The target is a DUF5615 domain-containing protein from Terriglobia: MRLLADENFPKPTVDLLRASGHDVLWARTDSRGWRDALLLELAESEGRIMLTLDKDFWQISVQRRIPLQRSGVVLFRHHPATPENLEKLVRTFAAAGKEWTGHISIVTAGAIQMLSSRKL

The starting nanobody, numbered sequentially along its chain, is: EVQLVESGGGLVQPGGSLRLSCAASGFDFDKSLLSWVRQAPGKGLEWVATIYPDSTEKDYVDSVKGRFTISRDNAKKSLYLQMNSLRAEDTAVYYCAAVVRDEDDPFGVKRYRGQGTLVTVSS

Every structure and outcome described here is a computed prediction, and none has been measured in an experiment.

## Tyr52 and Arg111

What happens when the binder takes two glutamines, Tyr52Gln/Arg111Gln? Predicted affinity decreases. In the starting binder, Tyr52 hydrogen-bonds to the target's Glu41 and rests against its Ser45, while Arg111 forms salt bridges with the target's Glu7 and Asp36. The mutant has no reliable placement on the target, so its contacts cannot tell us which change matters.

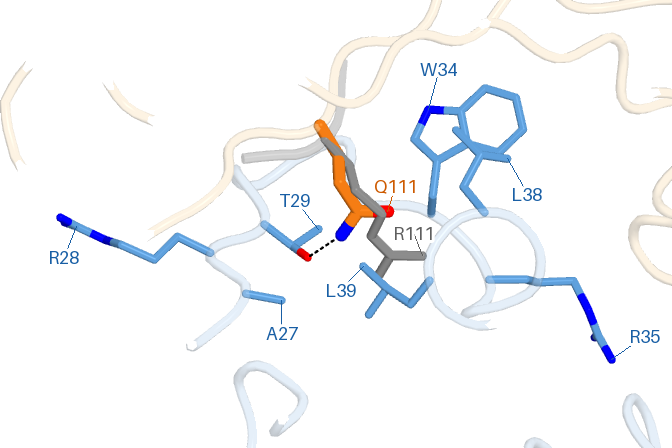
Arg111Gln, with the old side chain gray, the new one orange, and target residues including Thr29, Trp34 and Leu39 blue. Dashes in these pictures mark polar contacts in a single prediction; only those that persist from model to model count as bonds in the text.

## Two rings and a charge

Does Tyr52Trp/Glu57Arg/Phe107Tyr help? No, it ranks worse than the start. Reversing the charge at binder position 57 rules out its salt bridge with the target's Arg70. The binder's Phe107 bonds to the target's Arg18 and Trp26 through backbone atoms, which tyrosine shares. With no dependable pose for the mutant, the cause stays open.

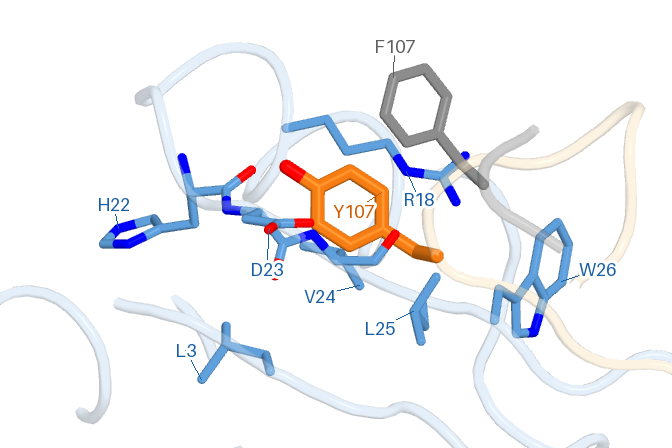
Phe107Tyr, laid onto the earlier design's pose, near target Arg18, Leu25 and Trp26.

## Three changes in CDR3

How does Phe107Tyr/Val109Leu/Arg111Glu fare? It is predicted to bind more weakly. The binder's Val109 pairs its backbone with the target's Trp26 and Arg28 and sets its side chain against the target's Ala27 and Leu42. Leucine favors an extended backbone less than valine does, but the mutant's position is too uncertain to blame any one mutation.

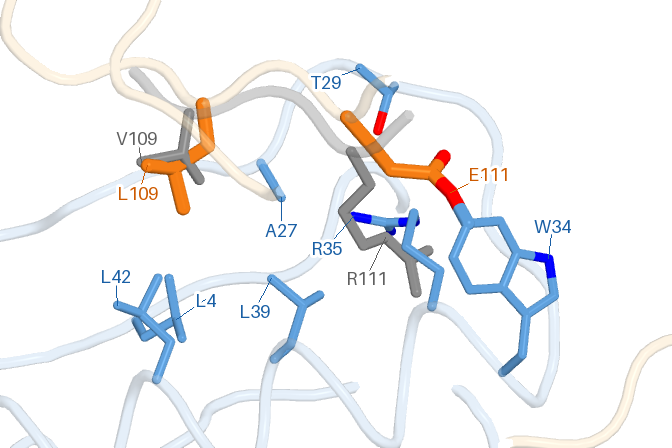
Val109Leu/Arg111Glu among target Ala27, Thr29, Arg35 and Leu42.

## Leu33 and Arg111

What about the smaller, polar side chains of Leu33Thr/Arg111Asn? They are predicted to impair binding. The binder's Leu33 lies against Glu41 and Leu42 on a target helix, and its Arg111 reaches the target's Thr29 and Leu39. The replacements may be too short for those contacts, though no clear pose emerges to confirm it.

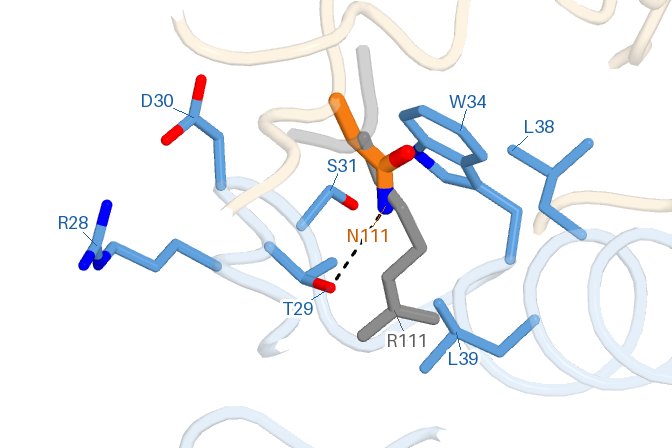
Arg111Asn near target Thr29, Trp34 and Leu39.

## Ser35 and Val109

Is added bulk useful in Ser35Phe/Val109Ile? The mutant ranks worse and cannot be placed with confidence. Isoleucine adds just one carbon to the binder's Val109, whereas phenylalanine puts a whole ring where its small Ser35 meets the target's Leu38. Crowding by that ring is a plausible cause, although it is not tested alone.

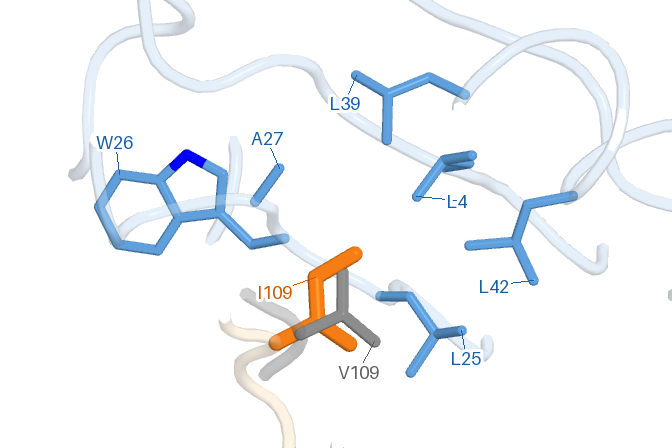
Val109Ile beside target Leu4, Ala27 and Leu42.

## Three nonpolar replacements

What does Leu33Ile/Val99Ala/Arg111Phe do? Predicted affinity decreases, and the docking becomes uncertain. Alanine trims the binder side chain that touches the target's Leu38, isoleucine reshapes the one against the target's Glu41 and Leu42, and phenylalanine replaces a charge with a ring. Any of these could contribute.

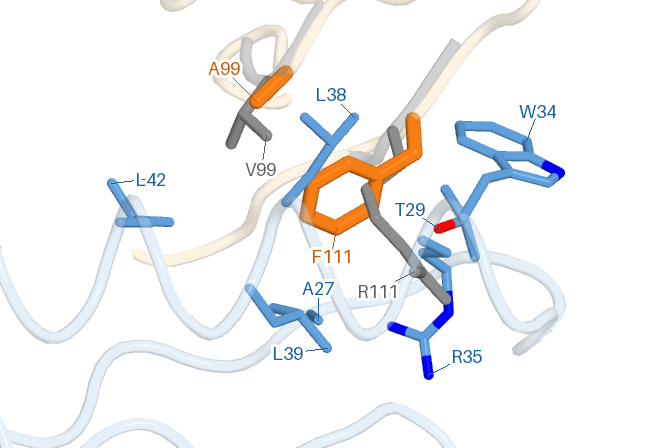
Val99Ala/Arg111Phe with target Thr29, Trp34, Leu38 and Leu39.

## Glu57, Arg101 and Pro106

How about Glu57Tyr/Arg101Lys/Pro106Leu? This mutant ranks worse, leaving the start as the best design so far. The binder's Arg101 leans on the target's Leu25 and forms a salt bridge with its Glu46; lysine keeps the charge but changes the geometry. The binder's Pro106 hardly contacts the target, yet may shape the loop. Without a trustworthy pose, these explanations remain guesses.

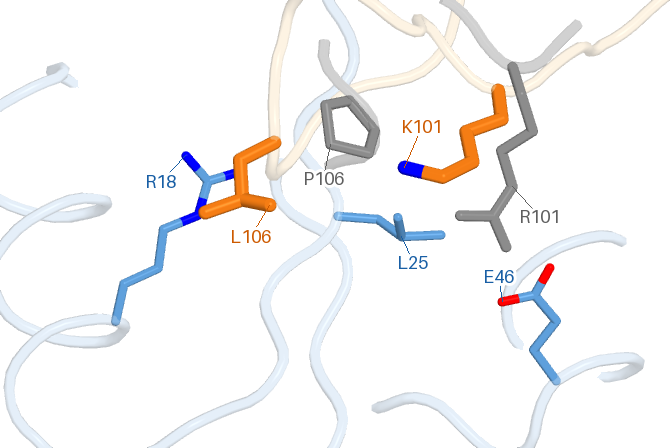
Arg101Lys/Pro106Leu, superimposed on the earlier design's pose, near target Arg18, Leu25 and Glu46.

## Two charges and a glycine

What follows from Glu57Arg/Gly108Ile/Arg111Glu? Predicted affinity increases, and all three mutations are carried forward. Binder position 57 trades its salt bridge with the target's Arg70 for one with the target's Glu44. The new Ile108 rests against the target's Arg28, where glycine had no side chain to offer. The binder's Glu111 gives up arginine's salt bridges, but hydrogen-bonds to the target's Thr29 and lies against its Trp34 and Arg35. Both charge reversals appeared in earlier mutants that ranked worse, so the accompanying mutations seem to matter.

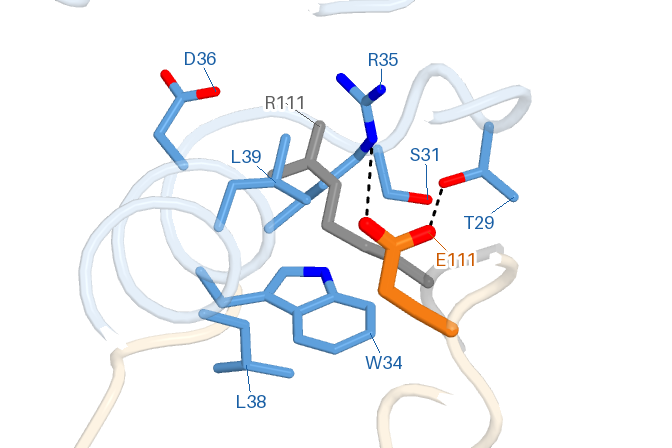
Arg111Glu beside target Thr29, Trp34, Arg35 and Asp36.

## Leu33 and Phe107

Does the added polarity of Leu33Asn/Phe107Tyr suit the target? Yes, the mutant is predicted to bind more tightly and becomes the best design so far. The binder's Asn33 replaces leucine's packing with hydrogen bonds to the target's Ser45 and the backbone of its Glu41. The binder's Tyr107 makes the same backbone bonds as phenylalanine. The contacts thus point toward position 33, though the pair is tested only together.

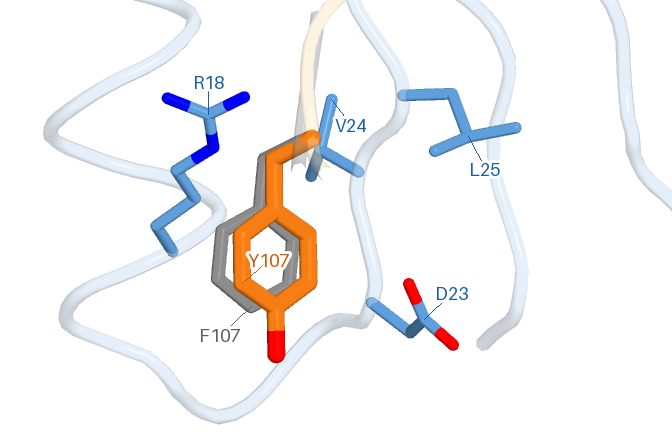
Phe107Tyr next to target Arg18, Asp23, Val24 and Leu25.

## Val109 and Lys110

What should we expect of Val109Phe/Lys110His? It ranks far worse and has no convincing pose. The binder's Lys110 only grazes the target's Thr29, but its Val109 is held close to the target by backbone hydrogen bonds. A ring there may be too large to let the two backbones meet.

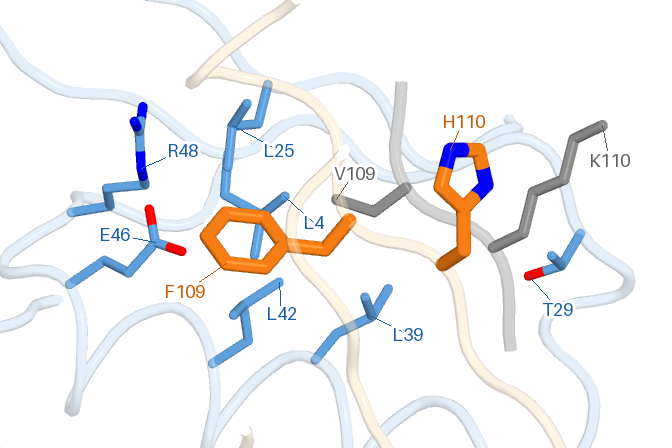
Val109Phe/Lys110His, laid onto the earlier design's pose, with target Leu4, Leu25, Thr29 and Leu42.

## Tyr52 and Ile108

How does Tyr52Lys/Ile108Gly compare? Predicted affinity decreases sharply. Lysine might seem a natural partner for the target's Glu41 and Glu44, but it loses tyrosine's hydrogen bond and packing there and ends up near the target's Arg70, another positive charge. Glycine meanwhile gives up most of the contact with the target's Arg28. Both losses probably count.

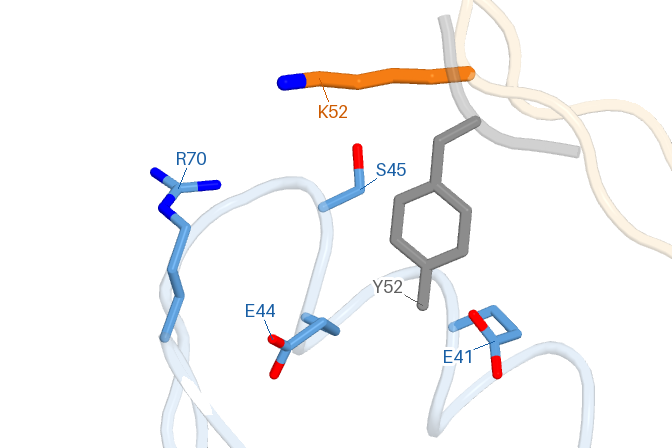
Tyr52Lys among target Glu41, Glu44, Ser45 and Arg70.

## Asn33 and Tyr52

And Asn33Leu/Tyr52Arg? It is predicted to bind far more weakly. Leucine still touches the target's Glu41 but cannot make asparagine's hydrogen bonds, and arginine retains only the contact with the target's Ser45. Farther away, the binder's Arg57 and Glu111 lose their salt bridges to the target's Glu44 and Arg35, suggesting that the disturbance spreads across the interface.

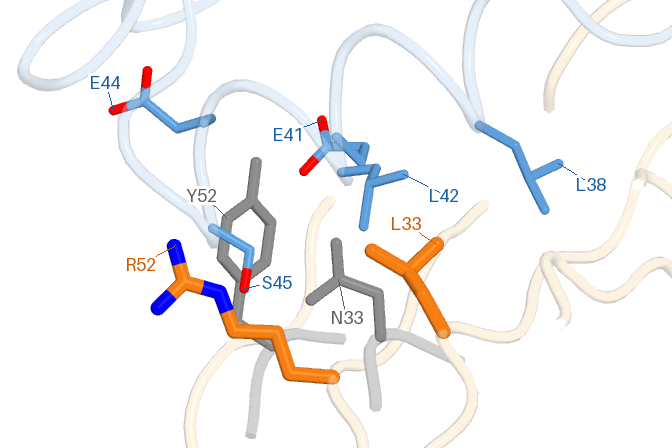
Asn33Leu/Tyr52Arg facing target Glu41, Leu42, Glu44 and Ser45.

## Asn33 and Arg57

What comes of Asn33Ser/Arg57Glu? The pair is predicted to impair binding severely, leaving no settled pose. Serine may be too short to reproduce asparagine's hydrogen bonds. Glutamate can replace neither arginine's salt bridge to the target's Glu44 nor its hydrogen bond to the backbone of the target's Pro67.

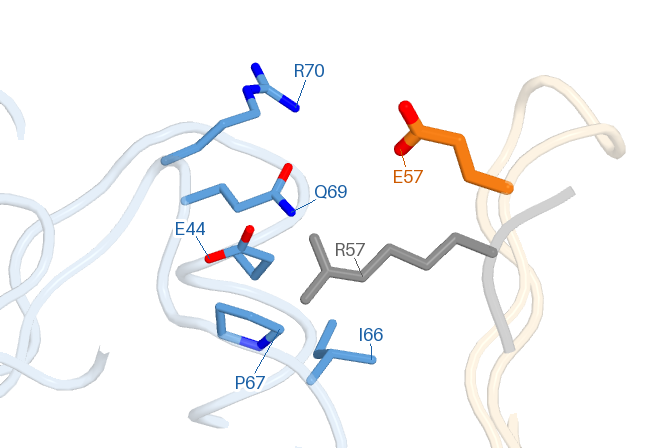
Arg57Glu near target Glu44, Pro67 and Arg70.

## Thr50, Val109 and Lys110

Where does Thr50Lys/Val109Met/Lys110Ser land? It ranks far worse than the best design so far. The binder's Thr50 touches the target's Glu41, so lysine could offer a salt bridge, but it needs more room. Methionine likewise puts a long, flexible chain in place of compact valine. Poor fit is possible, but the modelled complex is too uncertain to show it.

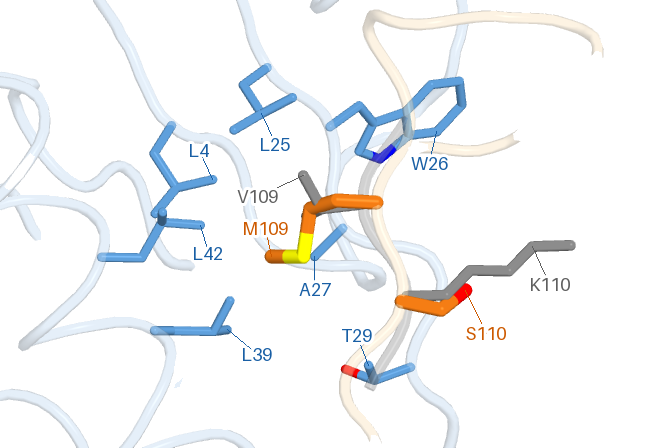
Val109Met/Lys110Ser with target Leu25, Ala27, Thr29 and Leu42.

## Asn33, Ser35 and Arg57

What is the effect of Asn33Gln/Ser35Leu/Arg57Ser? Predicted affinity decreases greatly, and no reliable arrangement is found. Glutamine lengthens the side chain that bonds to the target's Glu41 and Ser45, leucine may crowd the target's Leu38, and serine removes the charge paired with the target's Glu44. Their effects cannot be separated.

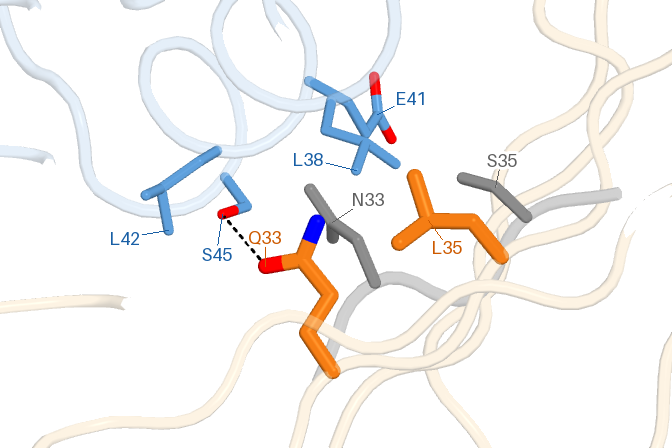
Asn33Gln/Ser35Leu beside target Leu38, Glu41, Leu42 and Ser45.

## Leu34 and Val109

Do the conservative changes Leu34Met/Val109Ile matter? They are predicted to improve binding, and both are kept. The binder's Ile109 preserves the backbone bonds to the target's Trp26 and Arg28, and touches the target's Leu4 and Ala27. Like valine, it branches next to the backbone, which suits an extended strand. Binder residue 34 has no lasting target contact before or after, so any effect is presumably indirect. The gain comes even though the binder's Tyr52 loses its hydrogen bond to the target's Glu41.

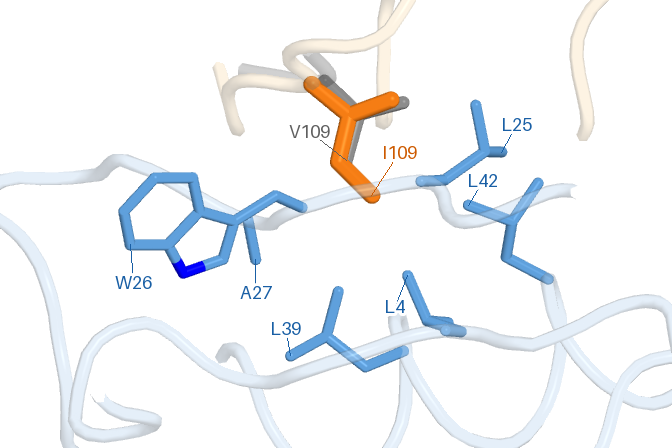
Val109Ile among target Leu4, Trp26, Ala27 and Leu42.

## Tyr52, Val99 and Tyr107

How does Tyr52Trp/Val99Leu/Tyr107Thr perform? It ranks better and becomes the best design so far. The binder's Trp52 restores a hydrogen bond to the target's Glu41 while covering its Glu44 and Ser45. Where valine touched only the target's Leu38, leucine also reaches its Leu39 and Leu42. The binder's Thr107 keeps the backbone bonds and adds a side-chain hydrogen bond to the target's Arg18. Each mutation gains a contact, so none can take sole credit.

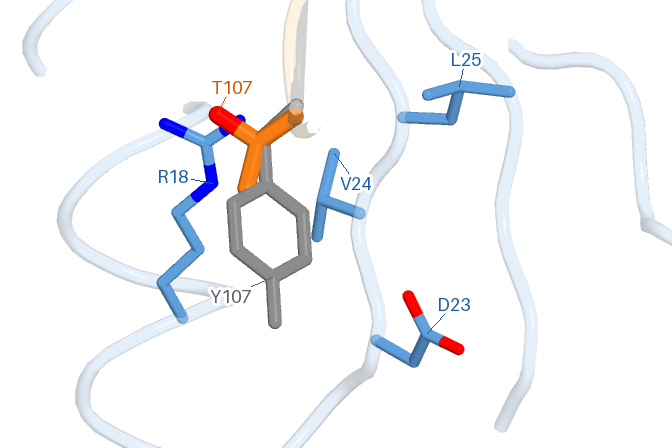
Tyr107Thr beside target Arg18, Asp23, Val24 and Leu25.

## Ser35, Trp52 and Ile108

What happens with Ser35Lys/Trp52Gln/Ile108Leu? The mutant is predicted to bind much more weakly and lacks a well-defined pose. Lysine brings a long, charged chain to the target's nonpolar Leu38, glutamine removes the ring against the target's Glu44 and Ser45, and leucine reshapes the side chain on the target's Arg28. The first two seem likelier to be costly, but neither is isolated.

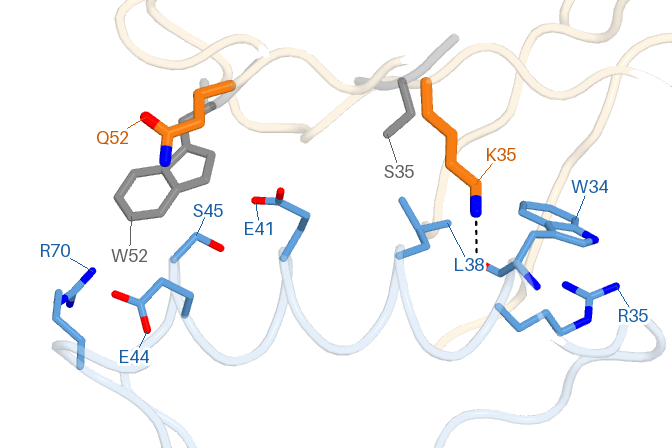
Ser35Lys/Trp52Gln near target Leu38, Glu41, Glu44 and Ser45.

## What the target wants

The best design overall is the one produced by Tyr52Trp/Val99Leu/Tyr107Thr, and it ranks far better than the start, with a confidently predicted interface. Relative to the start, it carries Leu33Asn/Leu34Met/Tyr52Trp/Glu57Arg/Val99Leu/Phe107Thr/Gly108Ile/Val109Ile/Arg111Glu.

Its sequence is: EVQLVESGGGLVQPGGSLRLSCAASGFDFDKSNMSWVRQAPGKGLEWVATIWPDSTRKDYVDSVKGRFTISRDNAKKSLYLQMNSLRAEDTAVYYCAALVRDEDDPTIIKEYRGQGTLVTVSS

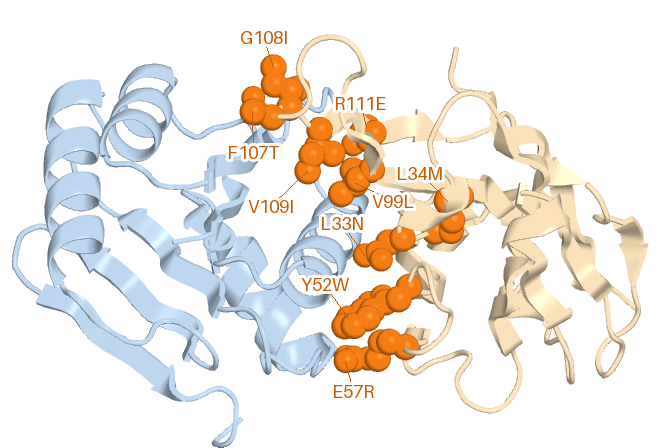
The final complex, with the target pale blue, the binder pale orange and the side chains that differ from the start as orange spheres.

Along the target's helix, the predictions favor matching polar and nonpolar patches separately. The target's Glu41, Glu44 and Ser45 suit asparagine at binder position 33 and a hydrogen-bonding aromatic ring at 52. Its Leu38, Leu39 and Leu42 suit leucine at binder position 99, with a small serine at 35. Arginine is favored at binder position 57, where it finally rests on the target's Pro67. The binder's unchanged framework residues Val37, Leu45 and Trp47 cover the target's Trp34, Ala37, Leu38 and Arg64.

Along the target's strand, the predictions favor backbone pairing through binder positions 107 and 109, with threonine and isoleucine respectively. Isoleucine at binder position 108 covers the target's Arg28, and glutamate at 111 lies against the target's Thr29, Trp34 and Arg35.

The predictions disfavor binders with large side chains at 35, lysine at 50, nonaromatic residues at 52, or leucine, methionine or phenylalanine at 109. Every mutant combines several changes, so these preferences are inferences that may depend on the rest of the binder.